The target is a putative transcriptional regulator from Staphylococcus. Its binding site is mostly helical, with a hydrophobic stretch bordered by polar and charged side chains.

Target sequence: MYSATQKRMRQHIISKMLELLNEKQFNVITIQMICERAEINRSTFYRYFEDKYDLLYYVSLEISERLGHYAHSEAQRPFFYSMLNFMAEHKKLFKNIMTTDNRVDIFGDLVQLVSRMMRDDVQQNVKNKDPITCQIRKAQHPVVISDFYSSGLIEVLKRWLENDYPIDVEEMAASLEIIFKVDSGKNQ

The starting minibinder, 67 residues long: GLSEEEVEKLIDEAYEELKEELKEKAEAAYGKRHEEDPDEVAGKIITYLFEFMFKFFLAVYLIYESA

The predicted pose of the binder on its target:
Amino acid sequence: MYSATQKRMRQHIISKMLELLNEKQFNVITIQMICERAEINRSTFYRYFEDKYDLLYYVSLEISERLGHYAHSEAQRPFFYSMLNFMAEHKKLFKNIMTTDNRVDIFGDLVQLVSRMMRDDVQQNVKNKDPITCQIRKAQHPVVISDFYSSGLIEVLKRWLENDYPIDVEEMAASLEIIFKVDSGKNQ
Amino acid sequence: GLSEEEVEKLIDEAYEELKEELKEKAEAAYGKRHEEDPDEVAGKIITYLFEFMFKFFLAVYLIYESA
């Protein structure tokens, strides 16, 4: 149970971790760095969090709350535009949380995640006539098809986060919409 | 179509449902951090945040498509 003062301190530490993640990859950030940025000692940090992974969990919840506010404050309807625009507003943050020192393949995990999401959507939305959805629905081996599309999407997203494409968010979203045929733009 | 109030309500419901899913999955992964490589646990937490993000933007898109 946290007092009002303790809740403010806890939120302060979360905010300083977000500042650090805009500057450095997660794996490089130490508890010492967090304490220095938050202007606290290590004993104060351990009063609120067991380690930086405990803190990362609450940072993920804070990012999800910012996304919820983004959706309410923006009249953005196209799927890829909305997603890329939110990520572009926090581009260094997303780059730094996704990029690790070779031991964790977050992009590979995202490929598997998106591939599973595509197959799950086909089962729950049987009336969807989108060509990719139809390919997956009719396939003898749906996972091969969903892996193909998810691998392409995640690799392009990775390169975009690394600034490999000299195009703006609108051009990037339009390119993905052509490939995936999501959001024809008729309701923009 | 849906009114602006109906759209907003559906977005709020989708947000709350998906955030609860994120909390459940991330808490389960975090709870295993002493049994697994902590960096792999961090990767799972981040992956579940992206799952939330993708699902939420898709839900918002589908709600507006219905409007």
């Amino acid at each position: 149970m946290y007092s009002a003062t303790q809740k403010r301190m806890r939120q302060h530490i979360i905010s300083k971790m977000l500042e650090l993640l805009n500057e450095k990859q997660f794996n490089v950030i130490t508890i010492q760095m967090i304490c220095e940025r938050a202007e606290i000692n290590r004993s104060t940090f351990y009063r609120y969090f067991e380690d930086k992974y405990d803190l990362l969990y609450y940072v993920s919840l804070e990012i999800s709350e910012r996304l919820g506010h983004y959706a309410h404050s923006e009249a953005q309807r196209p799927f890829f535009y909305s997603m890329l625009n939110f990520m572009a507003e926090h581009k260094k943050l997303f780059k730094n949380i996704m990029t690790t020192d070779n031991r964790v393949d977050i992009f590979g995990d995202l490929v598997q995640l998106v591939s599973r999401m595509m197959r799950d959507d086909v089962q729950q939305n049987v009336k969807n006539k989108d060509p990719i959805t139809c390919q997956i629905r009719k396939a003898q081996h749906p996972v091969v098809i969903s892996d193909f599309y998810s691998s392409g999407l995640i690799e392009v997203l990775k390169r975009w986060l690394e600034n490999d494409y000299p195009i703006d968010v609108e051009e990037m979203a339009a390119s993905l919409e052509i490939i995936f045929k999501v959001d024809s733009g008729k309701n923009q | 179509g849906l009114s602006e109030e109906e759209v907003e309500k559906l977005i709020d419901e989708a947000y709350e449902e998906l955030k609860e899913e994120l909390k459940e999955k991330a808490e389960a992964a975090y709870g295993k951090r002493h049994e697994e490589d902590p960096d792999e646990v961090a990767g799972k937490i981040i992956t579940y945040l992206f799952e939330f993000m993708f699902k939420f933007f898709l839900a918002v898109y589908l709600i507006y498509e219905s409007a």

The binder's first helix runs along target Tyr57, Leu61 and His72, while its second lies against target Leu67, Phe79, Phe94 and Leu110. Each design edits the baseline, meaning the best design so far. All structures and binding effects here are computed predictions, not laboratory measurements.

## Ala26 and the second helix

What does A26I/E51L/F52Y/F57W do? Predicted affinity falls sharply, so the starting design remains the baseline. Binder Phe52 rests against target Ser64 and Leu67, whereas tyrosine finds no stable partner. Binder Trp57 reaches target Ala71 but gives up Tyr70 and Phe86. These larger aromatics may fit poorly, though neither is tested alone.

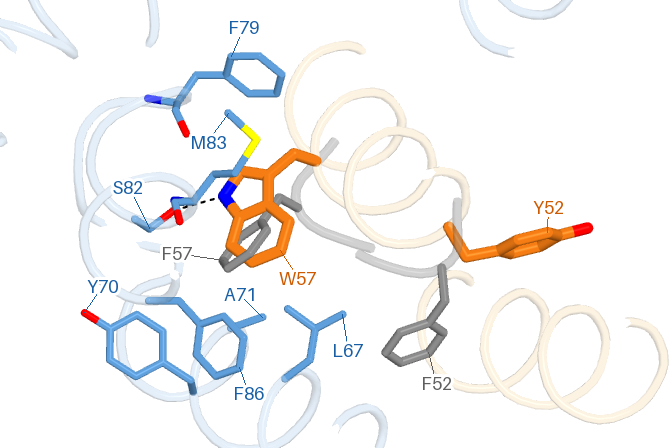
F57W and F52Y, with old side chains in gray, new ones in orange, and target residues including Leu67, Phe79 and Phe86 in blue. Dashes in these pictures mark polar contacts in a single prediction; only those that persist from model to model count as bonds in the text.

## Thr47 and the C-terminal end

How does T47V/Y64R/E65Q fare? It ranks higher and becomes the baseline. Where binder Tyr64 has no lasting contact, arginine hydrogen-bonds to the backbone of target Ala71 and meets Gln76. Binder Val47 trades a hydroxyl for a methyl and touches target Leu113 as well as Leu110. Either could contribute, while binder Gln65 only grazes the target.

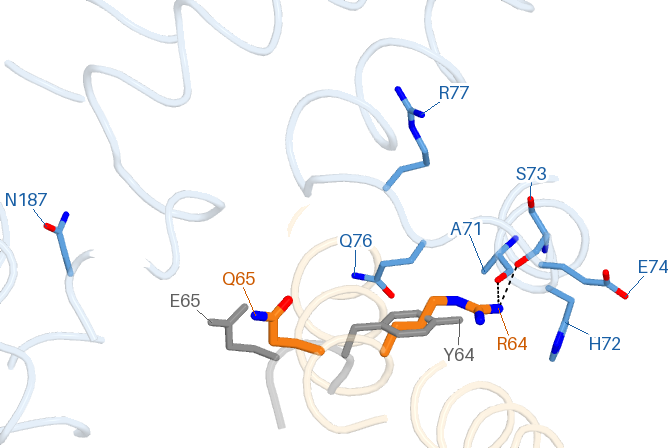
Y64R and E65Q near target Ala71, Gln76 and Asn187.

## Leucine to alanine

Does L58A matter? It is predicted to be harmless, and the baseline stays. Alanine mostly gives up the leucine's contact with target Phe79, suggesting that this contact adds little.

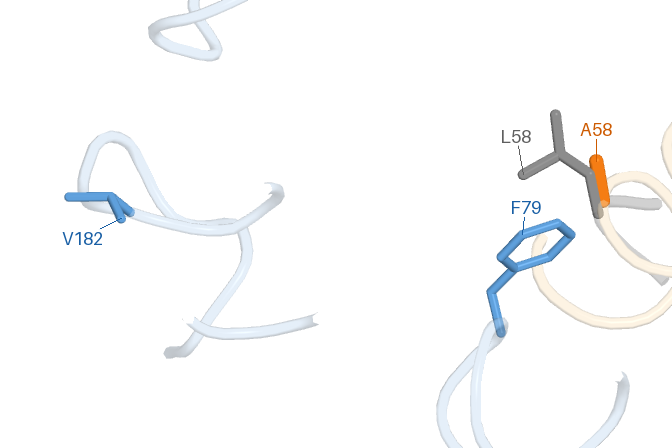
L58A beside target Phe79 and Val182.

## Asp12, Tyr30 and Pro38

What follows from D12Y/Y30W/P38L? The set is predicted to weaken binding and is dropped. Replacing binder Asp12 removes a hydrogen bond to target His72, and binder Arg33 loses its salt bridge to target Asp51. Binder Trp30 and Leu38 both maintain contact with target Tyr53, so the lost polar interactions are a plausible cause.

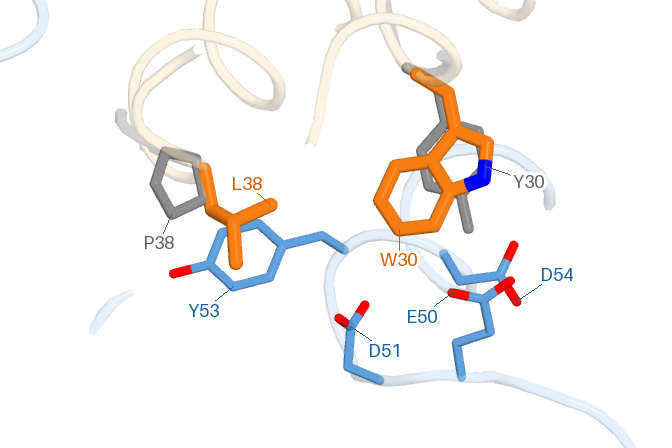
Y30W and P38L with target Glu50, Tyr53 and Asp54.

## Proline and glycine in the helices

Where does E8Y/K23P/E27A/L49G land? It ranks far lower and is discarded. Binder Gly49 has no side chain to fill leucine's place against target Ser60 and Ile63, binder Ala27 loses the hydrogen bond to target Tyr57, and binder Tyr8 only brushes target His72. Proline and glycine also tend to destabilize helices, which may add to the cost.

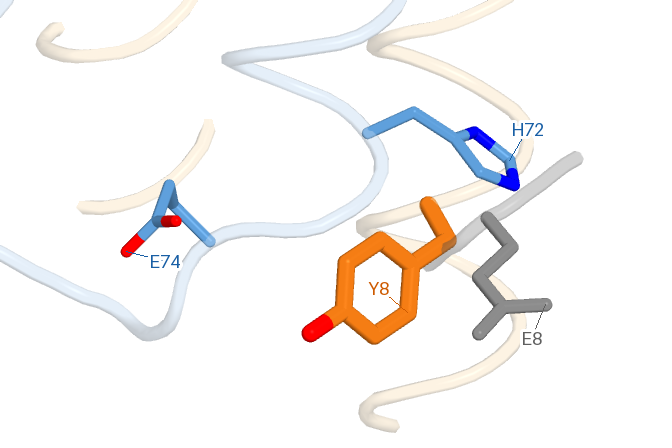
E8Y near target His72 and Glu74.

## Moving lysines

What happens with I11K/K19Y/H34Q/K55M? Predicted affinity is much lower, and the baseline holds. The edits replace binder Ile11 against target His72, binder Lys19's salt bridge to target Glu65, and binder His34's hydrogen bond to target Glu50. The variant cannot be placed reliably, so its new contacts are unknown.

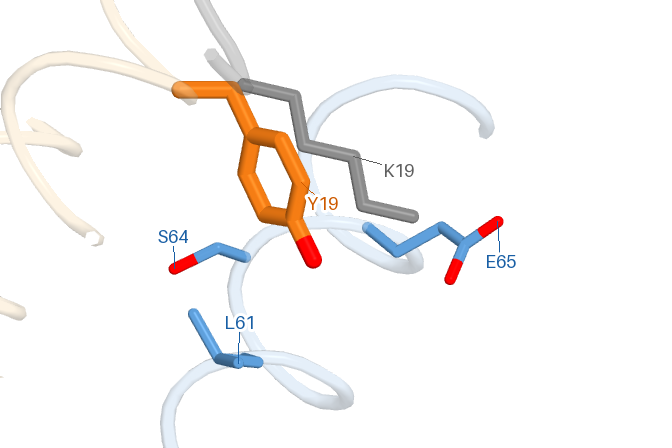
K19Y with target Leu61, Ser64 and Glu65.

## Ala26, Pro38 and Leu49

And A26R/P38V/L49N? This is predicted to be very harmful and is set aside. There is no trustworthy model of the complex to explain why. Polar asparagine may be a poor substitute for leucine beside target Ile63, or arginine may crowd target Tyr57.

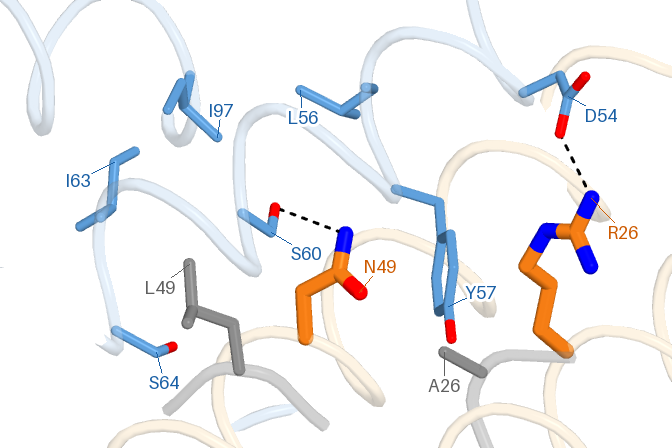
L49N and A26R among target Tyr57, Ser60 and Ile63.

## Leucine to threonine

What does L22T do alone? Predicted affinity falls, so leucine stays. Binder Leu22 leans on target Leu61, but the shorter, more polar threonine does not, and neighboring binder Lys23 loses touch with it too. Covering this hydrophobic side chain appears to matter.

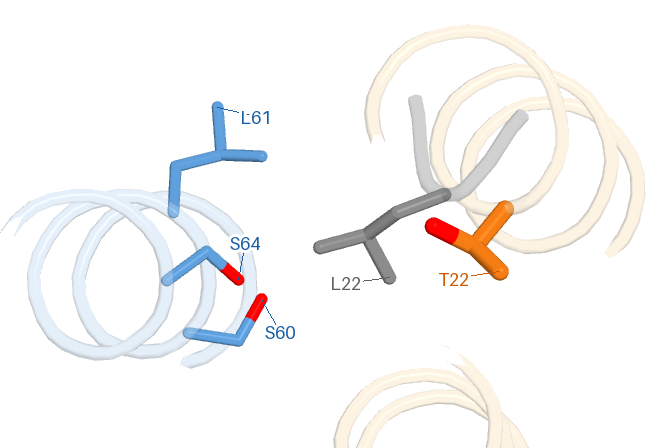
L22T beside target Ser60, Leu61 and Ser64.

## Tyrosine to arginine

How does Y30R compare? It is predicted to strengthen binding and is carried forward. Binder Tyr30 sits against target Tyr53 and Asp54. Arginine instead forms a salt bridge with target Asp54, lies along Tyr57 and hydrogen-bonds to Tyr58. A long, positive side chain seems to suit this acidic edge, even though binder Glu27 loses its hydrogen bond to target Tyr57.

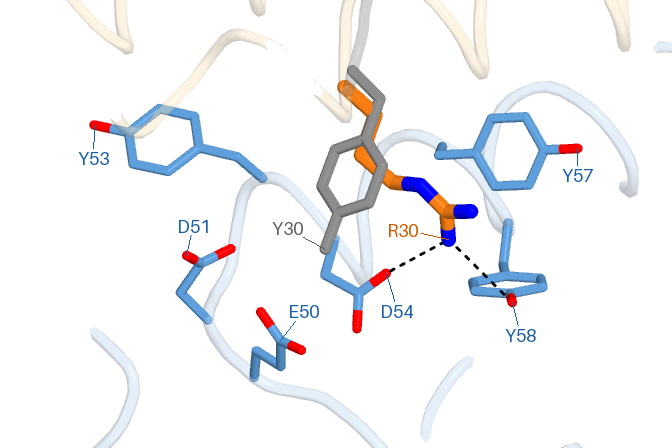
Y30R with target Asp54, Tyr57 and Tyr58.

## Glutamate to glutamine

Does E8Q shift the ranking? Predicted affinity is about the same, and the edit is not kept. Binder Gln8 hydrogen-bonds to target His72, which glutamate simply touches. Meanwhile binder Arg64 loses its bond to the backbone of target Ala71, so gains and losses may cancel.

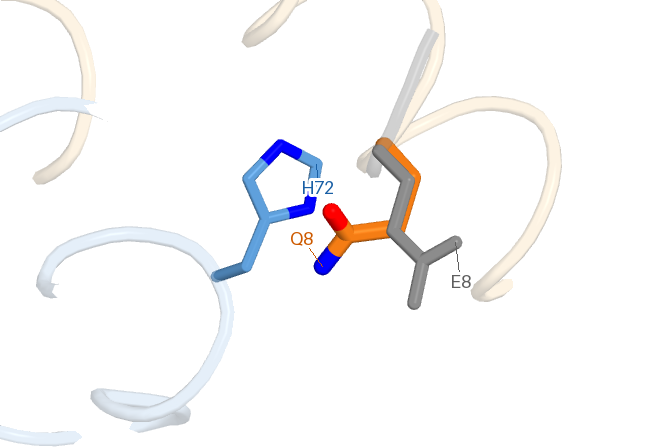
E8Q beside target His72.

## Aromatics and charges

What comes of K9R/Y15F/E40K/F57L? Predicted affinity rises, making this the baseline. Binder Leu57 keeps target Leu67, Phe79, Ser82 and Met83 while releasing Tyr70 and Phe86. Nearby, binder Val60 now meets target Ala71, and binder Tyr61 hydrogen-bonds to target Lys181.

Binder Phe15 preserves tyrosine's contacts, and binder Arg9 and Lys40 hardly engage the target. The smaller leucine may let the helix settle, but no edit can be credited alone.

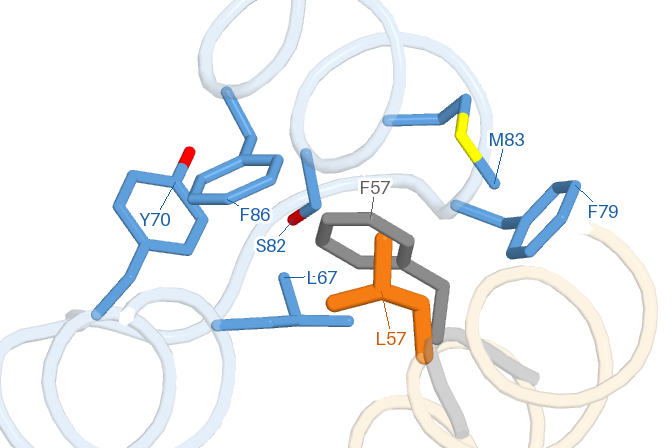
F57L among target Leu67, Phe79, Ser82 and Met83.

## Around target Tyr57

What is the effect of E27D/P38A/I45H/K55M? It ranks far lower, leaving the baseline in place. Before the edits, binder Glu27 and Ile45 touch target Tyr57, and binder Pro38 touches target Tyr53. Polar histidine might disturb that packing, but the variant's placement is too uncertain to tell.

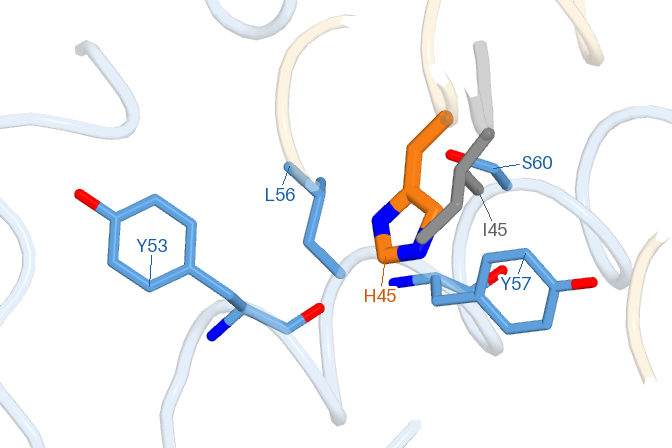
I45H near target Tyr53, Leu56 and Tyr57.

## Changing size and charge

How about R30K/A42F/F52M/L57R? Predicted affinity falls steeply, and none of the edits is kept. Of leucine's partners, binder Arg57 retains only target Phe79, as might be expected of a charge in a largely nonpolar pocket. Binder Met52 loses target Leu67, and bulky binder Phe42 trades target Tyr53 for Leu56 and Ile97. Binder Lys30 preserves the salt bridge to target Asp54, making it a less likely cause.

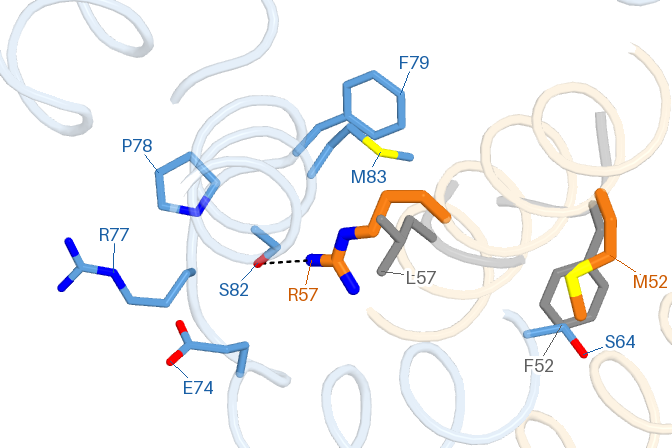
L57R and F52M with target Ser64, Phe79 and Met83.

## Revisiting Glu8

Does E8Q behave differently on this baseline? The ranking is again essentially unchanged, so glutamate remains. Glutamine hydrogen-bonds to both the side chain and backbone of target His72, while binder Tyr61 loses its bond to target Lys181. Hydrogen bonds at the rim may gain little because water competes for them.

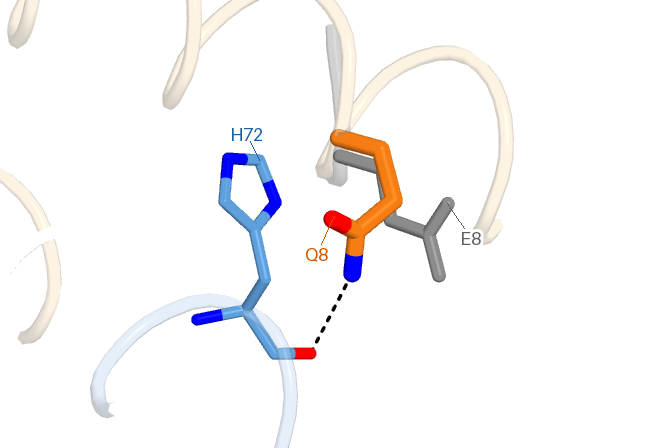
E8Q next to target His72.

## Phe50, Met53 and the helix ends

What does I11S/F50I/M53E/R64H bring? It is predicted to weaken binding greatly and is dropped. Binder Ile50 loses phenylalanine's contacts with target Met87 and Met98. Binder Glu53 keeps target Leu67 but leaves Met83, Phe86, Met87 and Phe94, probably because burying a charge is costly. Binder Ser11 also loses target His72, and binder His64 lacks arginine's bonds to the target backbone, so the cause may be shared.

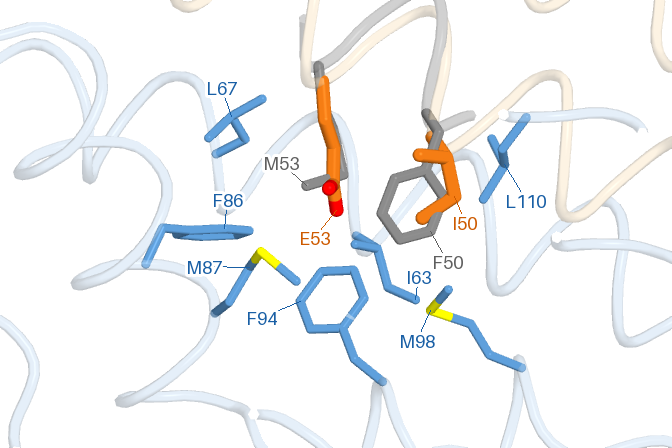
M53E and F50I among target Leu67, Met87, Phe94 and Met98.

## From the loop into the second helix

Where does D37W/I46T/F50Y rank? Far lower, and the baseline stands. The edits remove binder Asp37's salt bridge to target Arg103 and add hydroxyls at positions facing target Leu56, Ile97 and Phe94. Those hydroxyls may lack polar partners, though no dependable pose is available to check.

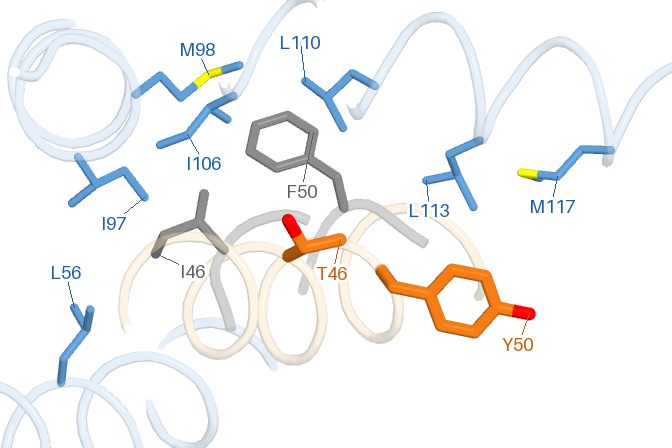
F50Y and I46T laid onto the earlier design's pose, near target Leu56, Ile97, Met98 and Leu110.

## Glutamate to phenylalanine

Does E27F make a difference? Predicted affinity holds roughly level, and the edit is not adopted. Phenylalanine lies against target Tyr57, as glutamate does. Any benefit from the ring may be offset by losses elsewhere, including binder Arg30's hydrogen bond to target Tyr58.

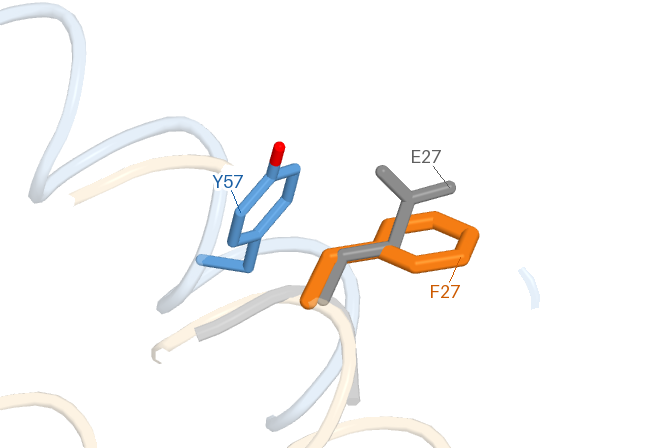
E27F beside target Tyr57.

## What the target wants

The best design carries K9R/Y15F/Y30R/E40K/T47V/F57L/Y64R/E65Q, and its predicted affinity is far higher than the starting design's.

Its sequence: GLSEEEVERLIDEAFEELKEELKEKAEAARGKRHEEDPDKVAGKIIVYLFEFMFKFLLAVYLIRQSA

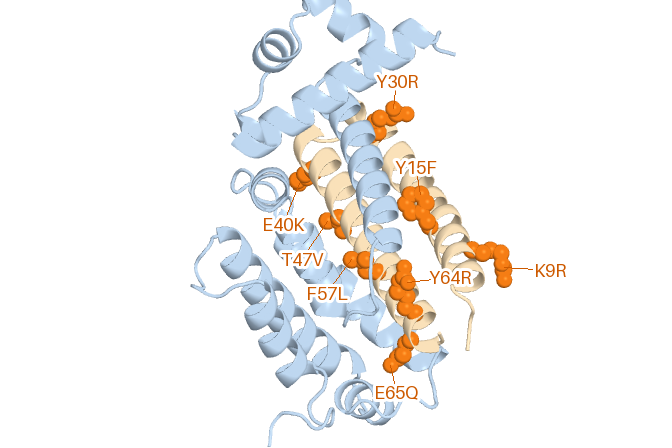
The final complex, with the target in pale blue, the binder in pale orange and side chains that differ from the start as orange spheres.

The predictions favor a hydrophobic face on the binder's second helix, built from Ile46, Leu49, Phe50, Phe52, Met53, Phe54 and Leu57, with a small Ala42 beside target Phe26. On the first helix, binder Leu22 is preferred over threonine against target Leu61.

Around that core, they favor complementary polar groups. The clearest case, supported by a single edit, is binder Arg30 facing target Asp54. In the confidently modelled final interface, binder Lys19 also pairs with target Glu65, binder Arg33 with target Glu50 and Asp51, and binder Asp37 and Asp39 with target Arg103. Binder Arg64 hydrogen-bonds to the target backbone at Ala71 and Glu74. Binder positions 8, 27 and 58 tolerate the single edits tried.

The predictions argue against polar or charged groups in the core, extra bulk at binder positions 26, 42 and 57, and glycine or proline in mid-helix. Those warnings all come from combined edits, so they are firmer as a pattern than for any one position.